Side-chain swaps in a minibinder against a Paracoccus DUF192 protein

Target, a DUF192 domain-containing protein from Paracoccus: MKLRAATVFLALLAYNPSLALAATCHPDRALFQGRGAPVEVSVEIADSGKERARGLMFRRDLPPGQGMLFIYESPQPISFWMRNTLIPLDMIFIDARGEVRHVHPMAQPLDETEIPGAAPGDPEPERLMVLEVPGGDAARLGIRPGMVLSHPRLPQDGALAPCD

Starting binder, 75 residues: QEEEEEEIAQAFLELARDNGFPGPNENRMPFLLYRFYRRFRGPDDEDLSEEEEEKLTERYLEVLDRFEELMKERQ

Computed backbone of the complex, before any changes:
């Protein structure tokens, strides 16, 4: 019965949560863990106001499996846009624990409409990081809400998948 | 030209304060500042070439960098 399966699952999760998620980290790699094999994205970092504001503006290509990881100084509600952005992008919004909270697929070139980092009704809309990848790459790589990022720039004490 | 950058960065400080930054809506500050800069320094024409947009954007980014220095000096 479903209750019995759920009970066993919760007990196992509570017993060994941190050991299953520990990872080797590098600043230029974003590692995502979930149900399947880990997914790795090679990243450029945007961690100043200037770098974040520029983002991927005017870039004509971004190879599959590569992206830009936007890092903020503290958790906050985040909106993105595609101003001066010439290629379609997927936007992956990540909270301070490293959980993927929202994916906005196929943001269109030059679209100045604000793209919120939280789905309507999300009681915890704060994000610490955003990963931009080529449009379609989130689906291709299987990056979905609920997956967990390992990266050295996440606060390690609260990370769901801390670095080794 | 550097004097003009400083003047605009000071205007950014006033605009940020008038809109409650830093604060609950801080994530909207880049949208506000860019739109302000575009009106303040951009040509009247709304249809810039890609090259013109890139140049305008680079000048904006330099002013933004100065503005962030000024914000840190207040902390």
């Amino acid at each position: 019965m479903k209750l019995r399966a759920a009970t066993v699952f919760l007990a196992l999760l509570a017993y060994n949560p941190s050991l299953a998620l520990a990872a080797t980290c590098h600043p230029d790699r974003a590692l995502f863990q979930g149900r399947g094999a880990p997914v790795e994205v090679s990243v450029e970092i945007a961690d100043s106001g200037k770098e974040r504001a520029r983002g991927l503006m005017f870039r004509r290509d971004l190879p599959p499996g590569q992206g830009m990881l936007f890092i903020y100084e503290s958790p906050q509600p985040i909106s993105f846009w595609m101003r001066n952005t010439l290629i379609p992008l997927d936007m992956i919004f990540i909270d301070a624990r490293g959980e993927v909270r929202h994916v906005h697929p196929m943001a269109q070139p030059l679209d100045e409409t604000e793209i919120p980092g939280a789905a309507p009704g999300d009681p915890e809309p704060e994000r610490l990081m955003v990963l931009e990848v080529p449009g379609g790459d989130a689906a291709r790589l299987g990056i979905r809400p609920g997956m967990v990022l390992s990266h050295p720039r996440l606060p390690q004490d609260g990370a769901l998948a801390p670095c080794d | 030209q550097e004097e003009e950058e400083e003047e605009i960065a000071q205007a950014f400080l006033e605009l940020a304060r008038d809109n409650g930054f830093p604060g609950p809506n801080e994530n909207r500050m880049p949208f506000l500042l860019y739109r302000f800069y575009r009106r303040f320094r951009g040509p009247d024409d709304e249809d810039l070439s890609e090259e013109e947009e890139e140049k305008l954007t680079e000048r904006y980014l330099e002013v933004l960098d100065r503005f962030e220095e000024l914000m840190k000096e207040r902390q």

The target site combined a helical stretch bearing Lys50, Ala53 and Arg54 with loops displaying aromatic Phe58 and Trp81 and charged Arg60, Arg83 and Glu114. Binder helix 2 lay across Trp81, while helix 3 faced Phe58 and the target helix. All structures and effects described here came from computation, and none was measured in the laboratory. Each mutant was compared with the best design so far, called the parent sequence. Swapped residues always belong to the binder, and their contact partners to the target.

1. The first mutant combined Phe31Pro in helix 2 with Glu58Phe and Leu61Ile in helix 3. Phe31 had rested against Ser79, Phe80, Trp81 and Glu114, Glu58 had paired with Arg54, and Leu61 had covered Lys50, Ala53 and Arg54. The combination was predicted to be severely damaging, and no reliable binding arrangement emerged. Proline may have distorted helix 2, and phenylalanine could not preserve the salt bridge, but their effects were not separated.

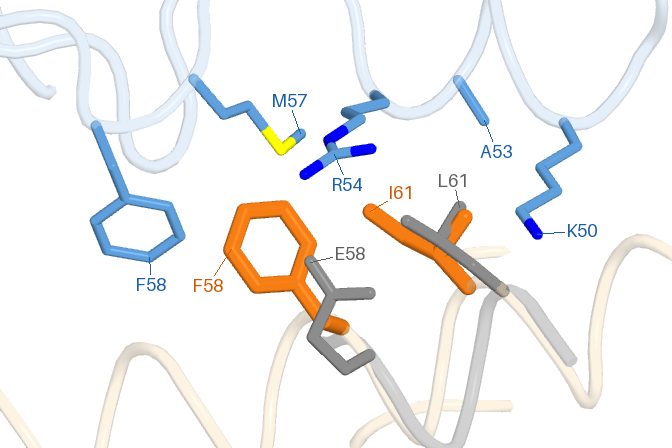
Leu61Ile and Glu58Phe near target Lys50, Ala53 and Arg54, with old side chains gray, new ones orange and target residues blue. The close-ups each come from a single predicted structure, whose polar contacts are dashed; only those that persist from model to model count as bonds in the text.

2. Phe31Val and Leu61Tyr altered the same hydrophobic contacts, around Trp81 and on the target helix respectively. This pair was predicted to be very harmful. The binder could not be placed with confidence; possibly valine was too small for its site, or tyrosine too bulky to sit against Ala53.

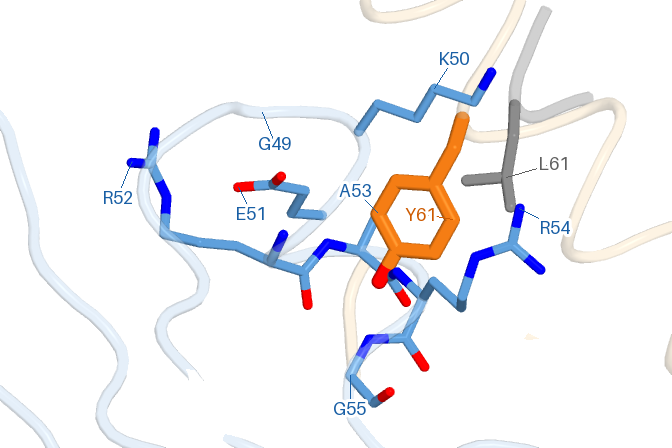
Leu61Tyr, overlaid on the parent pose, near target Lys50, Ala53 and Arg54.

3. Phe31Ile alone replaced the ring lying against Ser79, Phe80, Trp81 and Glu114. It was predicted to be advantageous, and this mutant became the parent sequence. Isoleucine retained the Trp81 and Glu114 contacts. Nearby, binder Tyr34 gained a hydrogen bond to Asn84, while binder Arg35 settled against Trp81 and bonded to the Glu112 backbone. A smaller but still hydrophobic residue probably let its neighbours fit more closely.

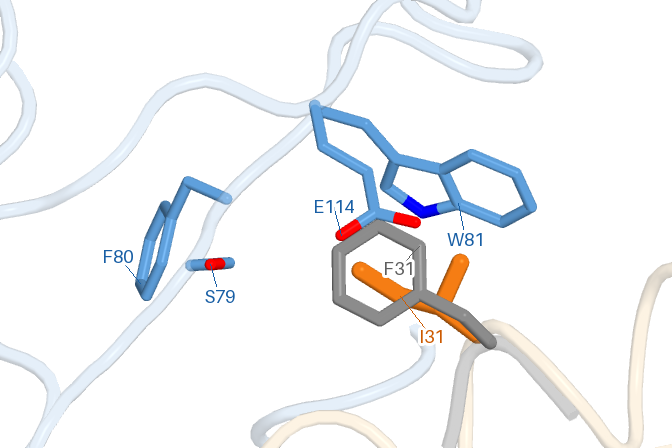
Phe31Ile beside target Ser79, Phe80, Trp81 and Glu114.

4. Arg38Tyr in helix 2 accompanied Glu46Val in a loop and Glu53Asp in helix 3. Arg38 had stood near the similarly charged Arg83, Glu46 had no lasting partner, and Glu53 had touched Phe58 while pairing with Arg83. The mutant was predicted to be strongly damaging. Tyr38 only grazed Arg83, and the shorter Asp53 kept the salt bridge but lost Phe58. These modest changes did not readily explain so large a setback.

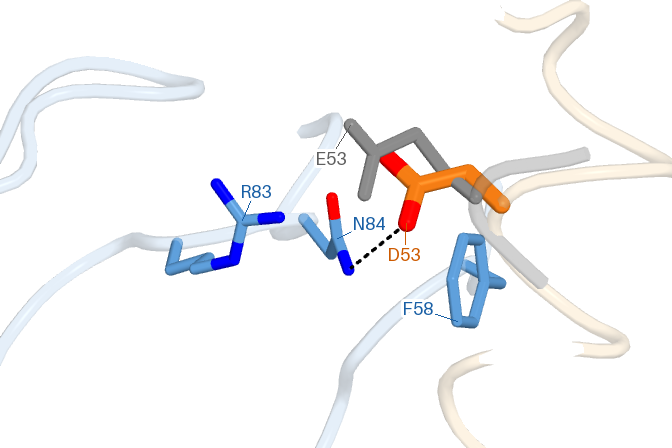
Glu53Asp beside target Phe58, Arg83 and Asn84.

5. Arg35Gln in helix 2 was joined by Glu50Met and Leu64Arg in helix 3. Arg35 had engaged Trp81, Glu112 and Glu114, Glu50 had contacted Phe58 and Arg60, and Leu64 had brushed Gly49 and Ala53. Together the swaps were predicted to be highly harmful, leaving no dependable model of the complex. Removing the charges that paired with Glu114 and Arg60 was a plausible cause, as was adding arginine near the basic target helix.

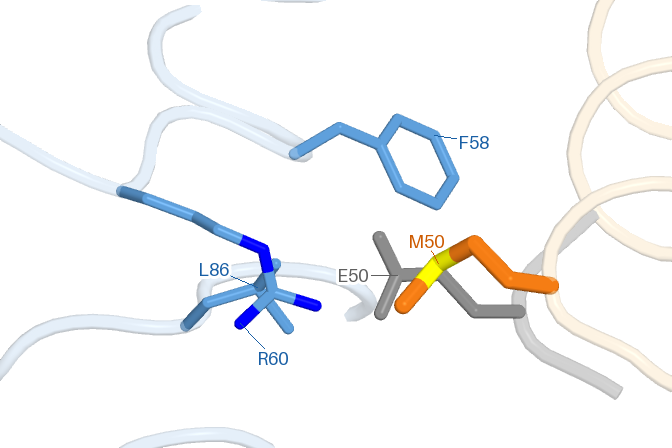
Glu50Met, overlaid on the parent pose, near target Phe58, Arg60 and Leu86.

6. Pro30His and Arg38Tyr in helix 2 came with Glu54Met in helix 3. Pro30 had lacked a stable contact, Arg38 had faced Arg83, and Glu54 had leaned on Phe58. Predicted to be helpful, all three swaps entered the parent sequence. His30 reached Gly49 and Ala53, Tyr38 lay against Arg83, and Met54 met Phe58. Binder Glu26 also gained a salt bridge to Arg52, contact with Tyr72 and a backbone hydrogen bond to Gln76. Added packing, relief of charge repulsion and a more hydrophobic partner for Phe58 could each have contributed, although mutant 4 showed that Tyr38 did not guarantee a gain.

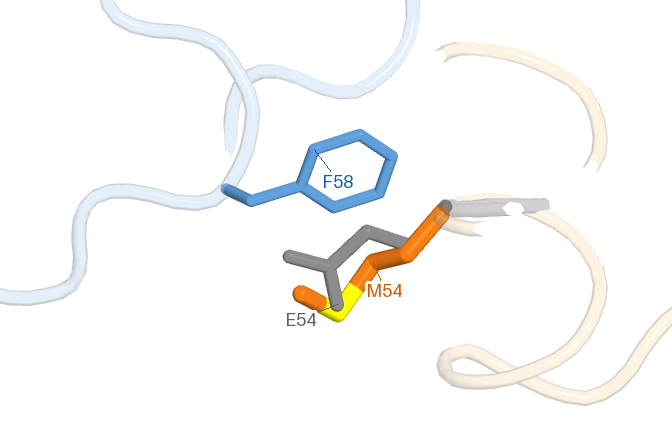
Glu54Met beside target Phe58.

7. The next mutant carried Asn27Pro, Glu50Pro and Glu53Val. Asn27, early in helix 2, had touched Phe80 and hydrogen-bonded to Tyr72 and the Ser79 backbone; the glutamates had flanked Phe58 and paired with Arg60 and Arg83. The set was predicted to be severely damaging, and its position on the target was uncertain. Proline lacks a backbone amide hydrogen, so disturbed helices may have compounded the loss of polar side chains.

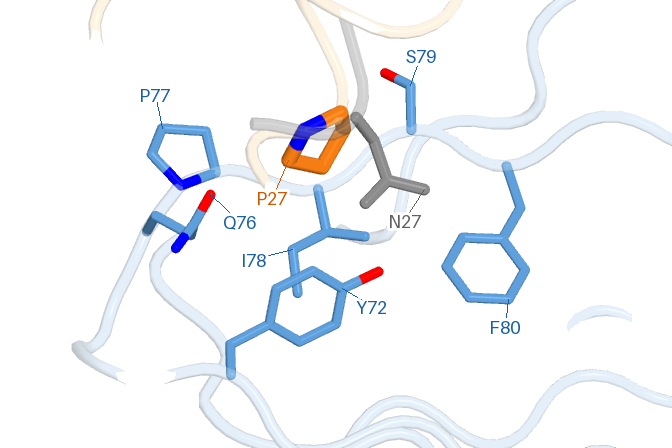
Asn27Pro, overlaid on the parent pose, near target Tyr72, Ser79 and Phe80.

8. Asn25Pro, in the loop before helix 2, was combined with Ile31Arg and the reversion Met54Glu. Asn25 had bonded to the Pro77 backbone, Ile31 had contacted Trp81 and Glu114, and Met54 had touched Phe58. These swaps were predicted to be very harmful. No trustworthy complex resulted. A long, charged arginine probably suited position 31 poorly, though the other swaps could have shared responsibility.

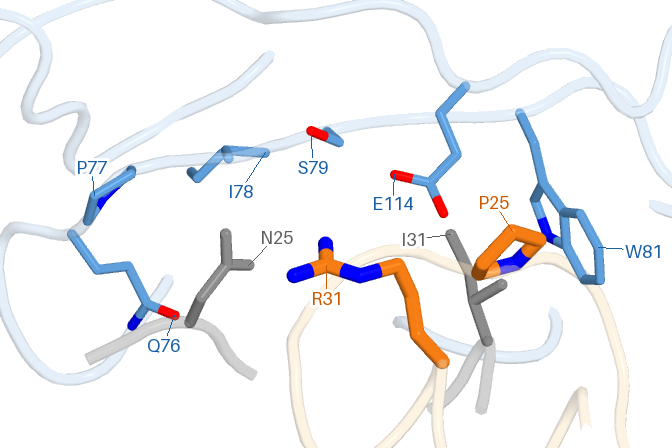
Ile31Arg and Asn25Pro, overlaid on the parent pose, near target Pro77, Trp81 and Glu114.

9. Asn27Ser shortened the residue contacting Tyr72, Ser79 and Phe80, while Lys72Arg changed a helix 3 residue with no regular partner. The pair was predicted to be advantageous and was carried forward. Ser27 kept only the hydrogen bond to the Ser79 backbone, binder Ile31 gained contact with Ser79, and binder Arg72 stayed out of the interface. Serine may have supplied the useful bond with less crowding, although it was not tested alone.

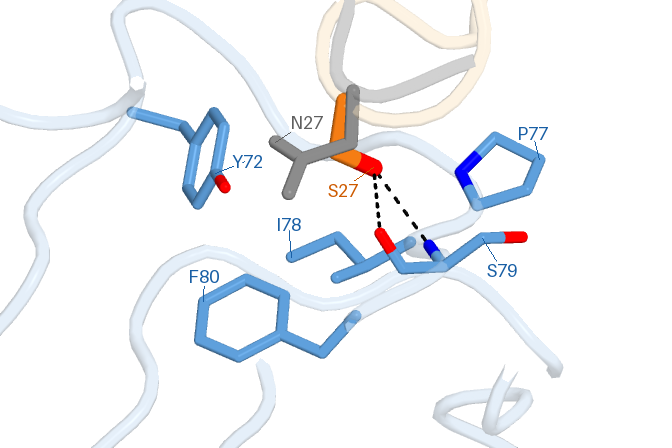
Asn27Ser beside target Tyr72, Ser79 and Phe80.

10. Gln10Glu, Tyr34Phe and Asp65Glu fell in helices 1, 2 and 3. Gln10 had been outside the interface, Tyr34 had lain against Trp81 and Arg83 while bonding to Asn84, and Asp65 had scarcely reached Lys50. The swaps were predicted to be tolerated, with no real change, and the parent sequence was retained. Phe34 lost the hydrogen bond but added Met57 to its contacts, and the longer Glu65 formed a salt bridge with Lys50. These differences may have been minor or may have cancelled.

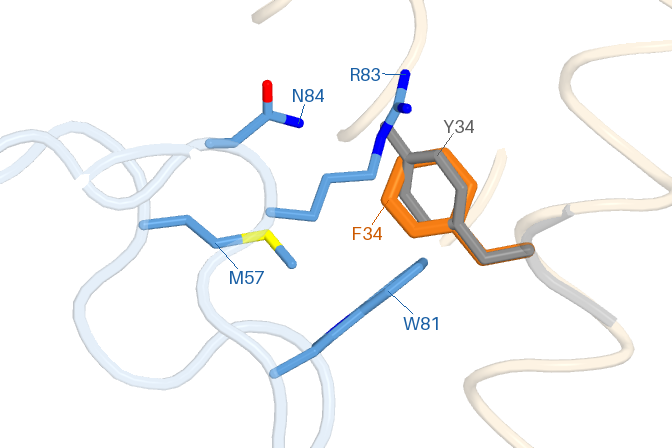
Tyr34Phe beside target Met57, Trp81, Arg83 and Asn84.

11. Tyr34Phe again removed the hydroxyl bonded to Asn84, now alongside Glu5Ala in helix 1 and Asp45Gly in a loop, neither at a contact position. This mutant was predicted to be harmless but no better, and was set aside. Phe34 still lay against Trp81 and Arg83, suggesting that the ring mattered more than its hydroxyl.

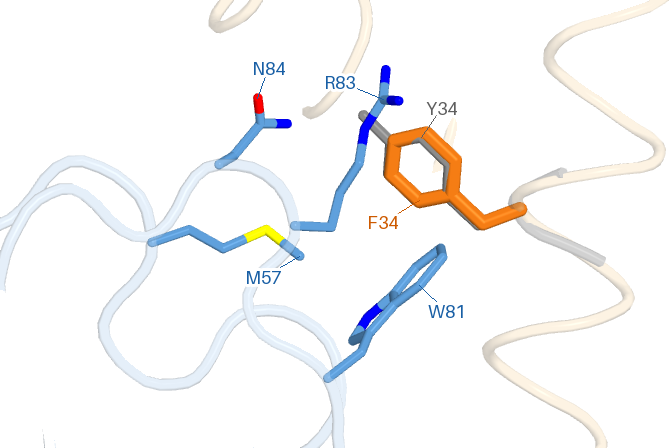
Tyr34Phe among target Met57, Trp81, Arg83 and Asn84.

12. Tyr34Phe was next paired with Glu62Ile in helix 3, changing the partners of Asn84 and Lys50. The predicted effect was neutral, so the parent sequence stood. Phe34 preserved the ring contacts, whereas Ile62 made no lasting contact. The salt bridge from Glu62 to Lys50 thus seemed dispensable, as solvent-exposed ion pairs often are.

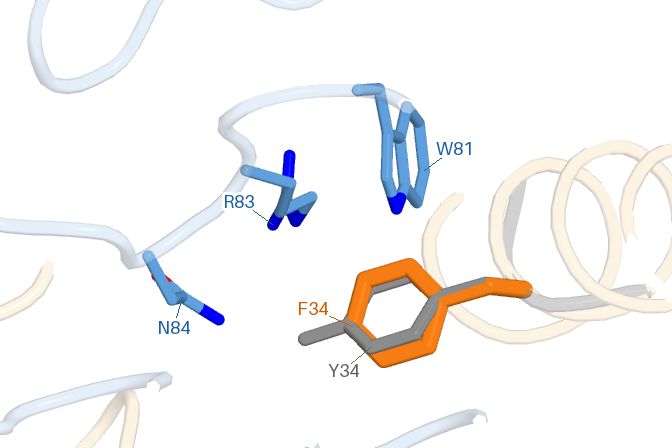
Tyr34Phe near target Trp81, Arg83 and Asn84.

13. Tyr38Glu and Glu53Gly replaced the ring against Arg83 and the glutamate that touched Phe58 and paired with Arg83. They were predicted to be tolerated, without benefit, and were not kept. Gly53 hardly reached Phe58, but Glu38 now formed a salt bridge with Arg83. Supplying the acid from the other helix may have compensated for its removal at position 53.

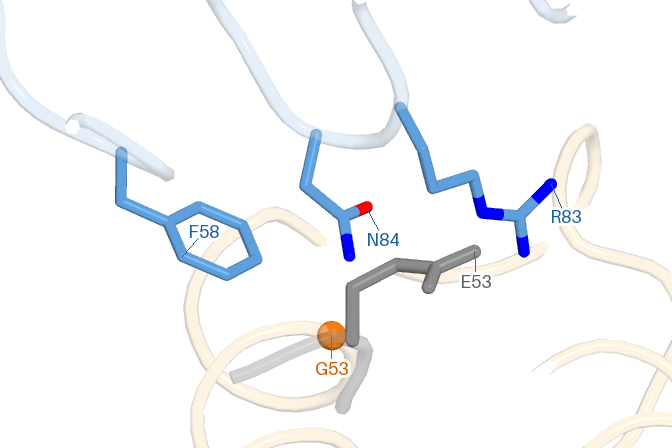
Glu53Gly beside target Phe58, Arg83 and Asn84.

14. Tyr34Phe and Asp65Glu revisited the Asn84 hydrogen bond and the faint Lys50 contact, this time without a helix 1 swap. The pair was predicted to be harmless, with no gain over the parent sequence, which remained in place. Phe34 again reached Met57 and Glu65 paired with Lys50. Adding a salt bridge to this lysine apparently mattered as little as removing one.

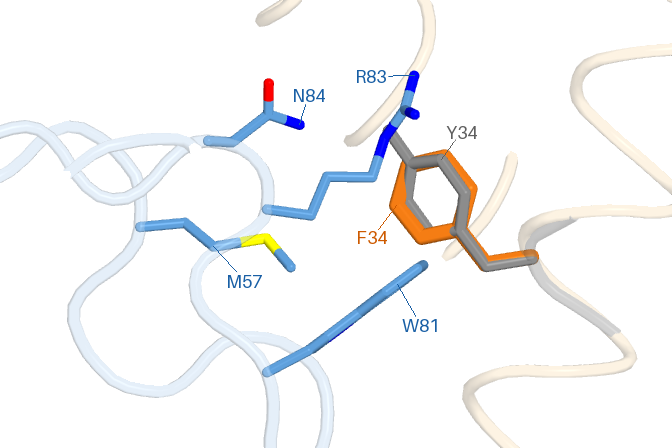
Tyr34Phe with target Met57, Trp81, Arg83 and Asn84.

15. Asn25Gln, Tyr38Gln and Leu61Tyr changed residues resting on Pro77, Arg83 and the target helix, respectively. The result was predicted to be strongly damaging, with no credible placement of the binder. As in mutant 2, tyrosine may have overfilled the space that leucine occupied, but neither mutant isolated that swap.

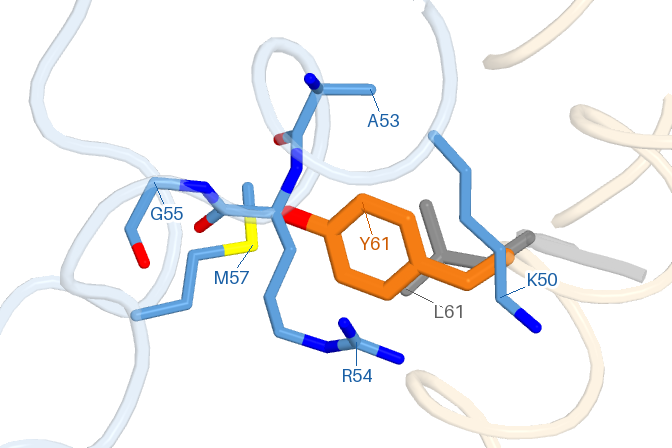
Leu61Tyr, overlaid on the parent pose, beside target Lys50, Ala53 and Arg54.

16. Asn25Thr, Glu26Ser and Arg28Tyr clustered around the start of helix 2. Asn25 had touched Pro77, Glu26 had engaged Arg52, Tyr72 and Gln76, and Arg28 had paired with Glu114. The cluster was predicted to be highly harmful. Thr25 hydrogen-bonded to Glu73, and binder Ser27 and Ile31 picked up Ile78 and Phe80, but Ser26 and Tyr28 merely skimmed Gln76 and Pro77. The new contacts probably could not replace the salt bridges to Arg52 and Glu114.

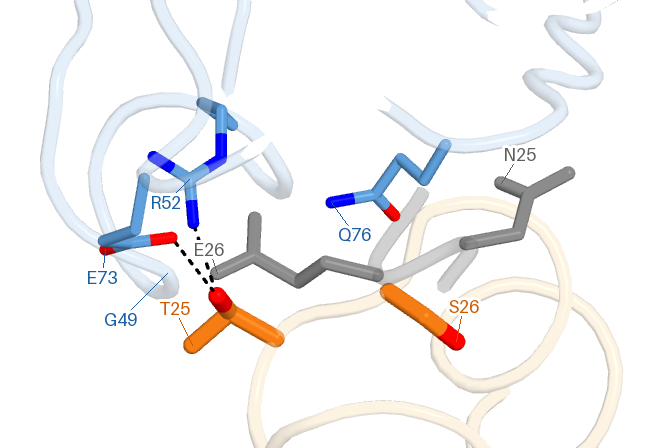
Asn25Thr and Glu26Ser near target Arg52, Glu73 and Gln76, with the parent overlaid on the mutant pose.

17. Arg35Met changed the residue spanning Trp81, Glu112 and Glu114, while Glu53Asp and Met54Gln changed neighbours of Phe58, the former also paired with Arg83. The mutant was predicted to be severely damaging. Met35 held only Trp81, Asp53 kept Arg83 and bonded to Asn84 but left Phe58, and Gln54 stayed on Phe58. Binder Glu26, His30 and Ile31 also lost contact with Tyr72, Ala53 and Glu114, respectively. Losing arginine's polar bonds may have loosened helix 2, although Asp53, also present in mutant 4, could have contributed.

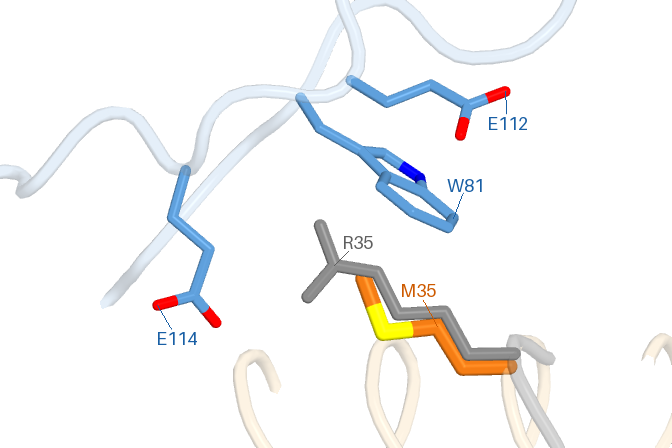
Arg35Met beside target Trp81, Glu112 and Glu114.

The best design was mutant 9, which carried Asn27Ser, Pro30His, Phe31Ile, Arg38Tyr, Glu54Met and Lys72Arg. It was predicted to be far better than the starting binder, and its interface was modelled with confidence.

Final binder: QEEEEEEIAQAFLELARDNGFPGPNESRMHILLYRFYYRFRGPDDEDLSEEEEMKLTERYLEVLDRFEELMRERQ

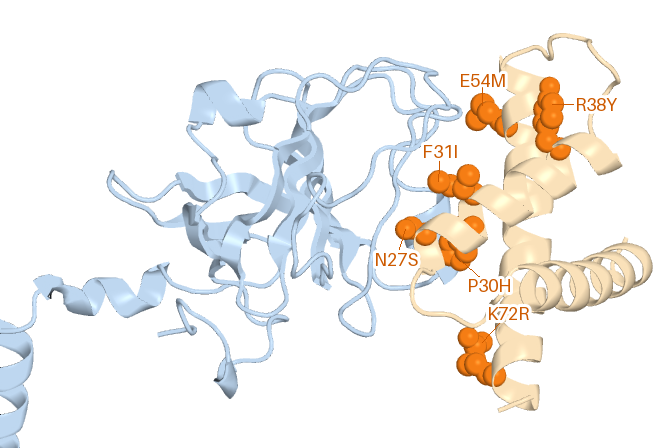
The final complex, with the target pale blue, the binder pale orange and side chains differing from the start as orange spheres.

On binder helix 2, the predictions favored surrounding target Trp81 with a medium-sized hydrophobic residue at 31, an aromatic ring at 34 and arginine at 35. Isoleucine at 31 was the only gain traced to a single swap. The preferred combinations also had glutamate at 26 and arginine at 28 for target Arg52 and Glu114, a small hydrogen-bonding serine at 27, histidine at 30, and tyrosine in place of a positive charge at 38.

On helix 3, they favored methionine at 54 and threonine at 57 against target Phe58, leucine at 61 against the target helix, and glutamates at 50, 53 and 58 facing target arginines. The hydroxyl at 34 and salt bridges to target Lys50 appeared optional. The changes to avoid, all inferred from combined swaps, were new prolines in the interface helices, arginine at 31, tyrosine at 61, aspartate at 53, and removal of the charged partners of target Arg52 and Glu114.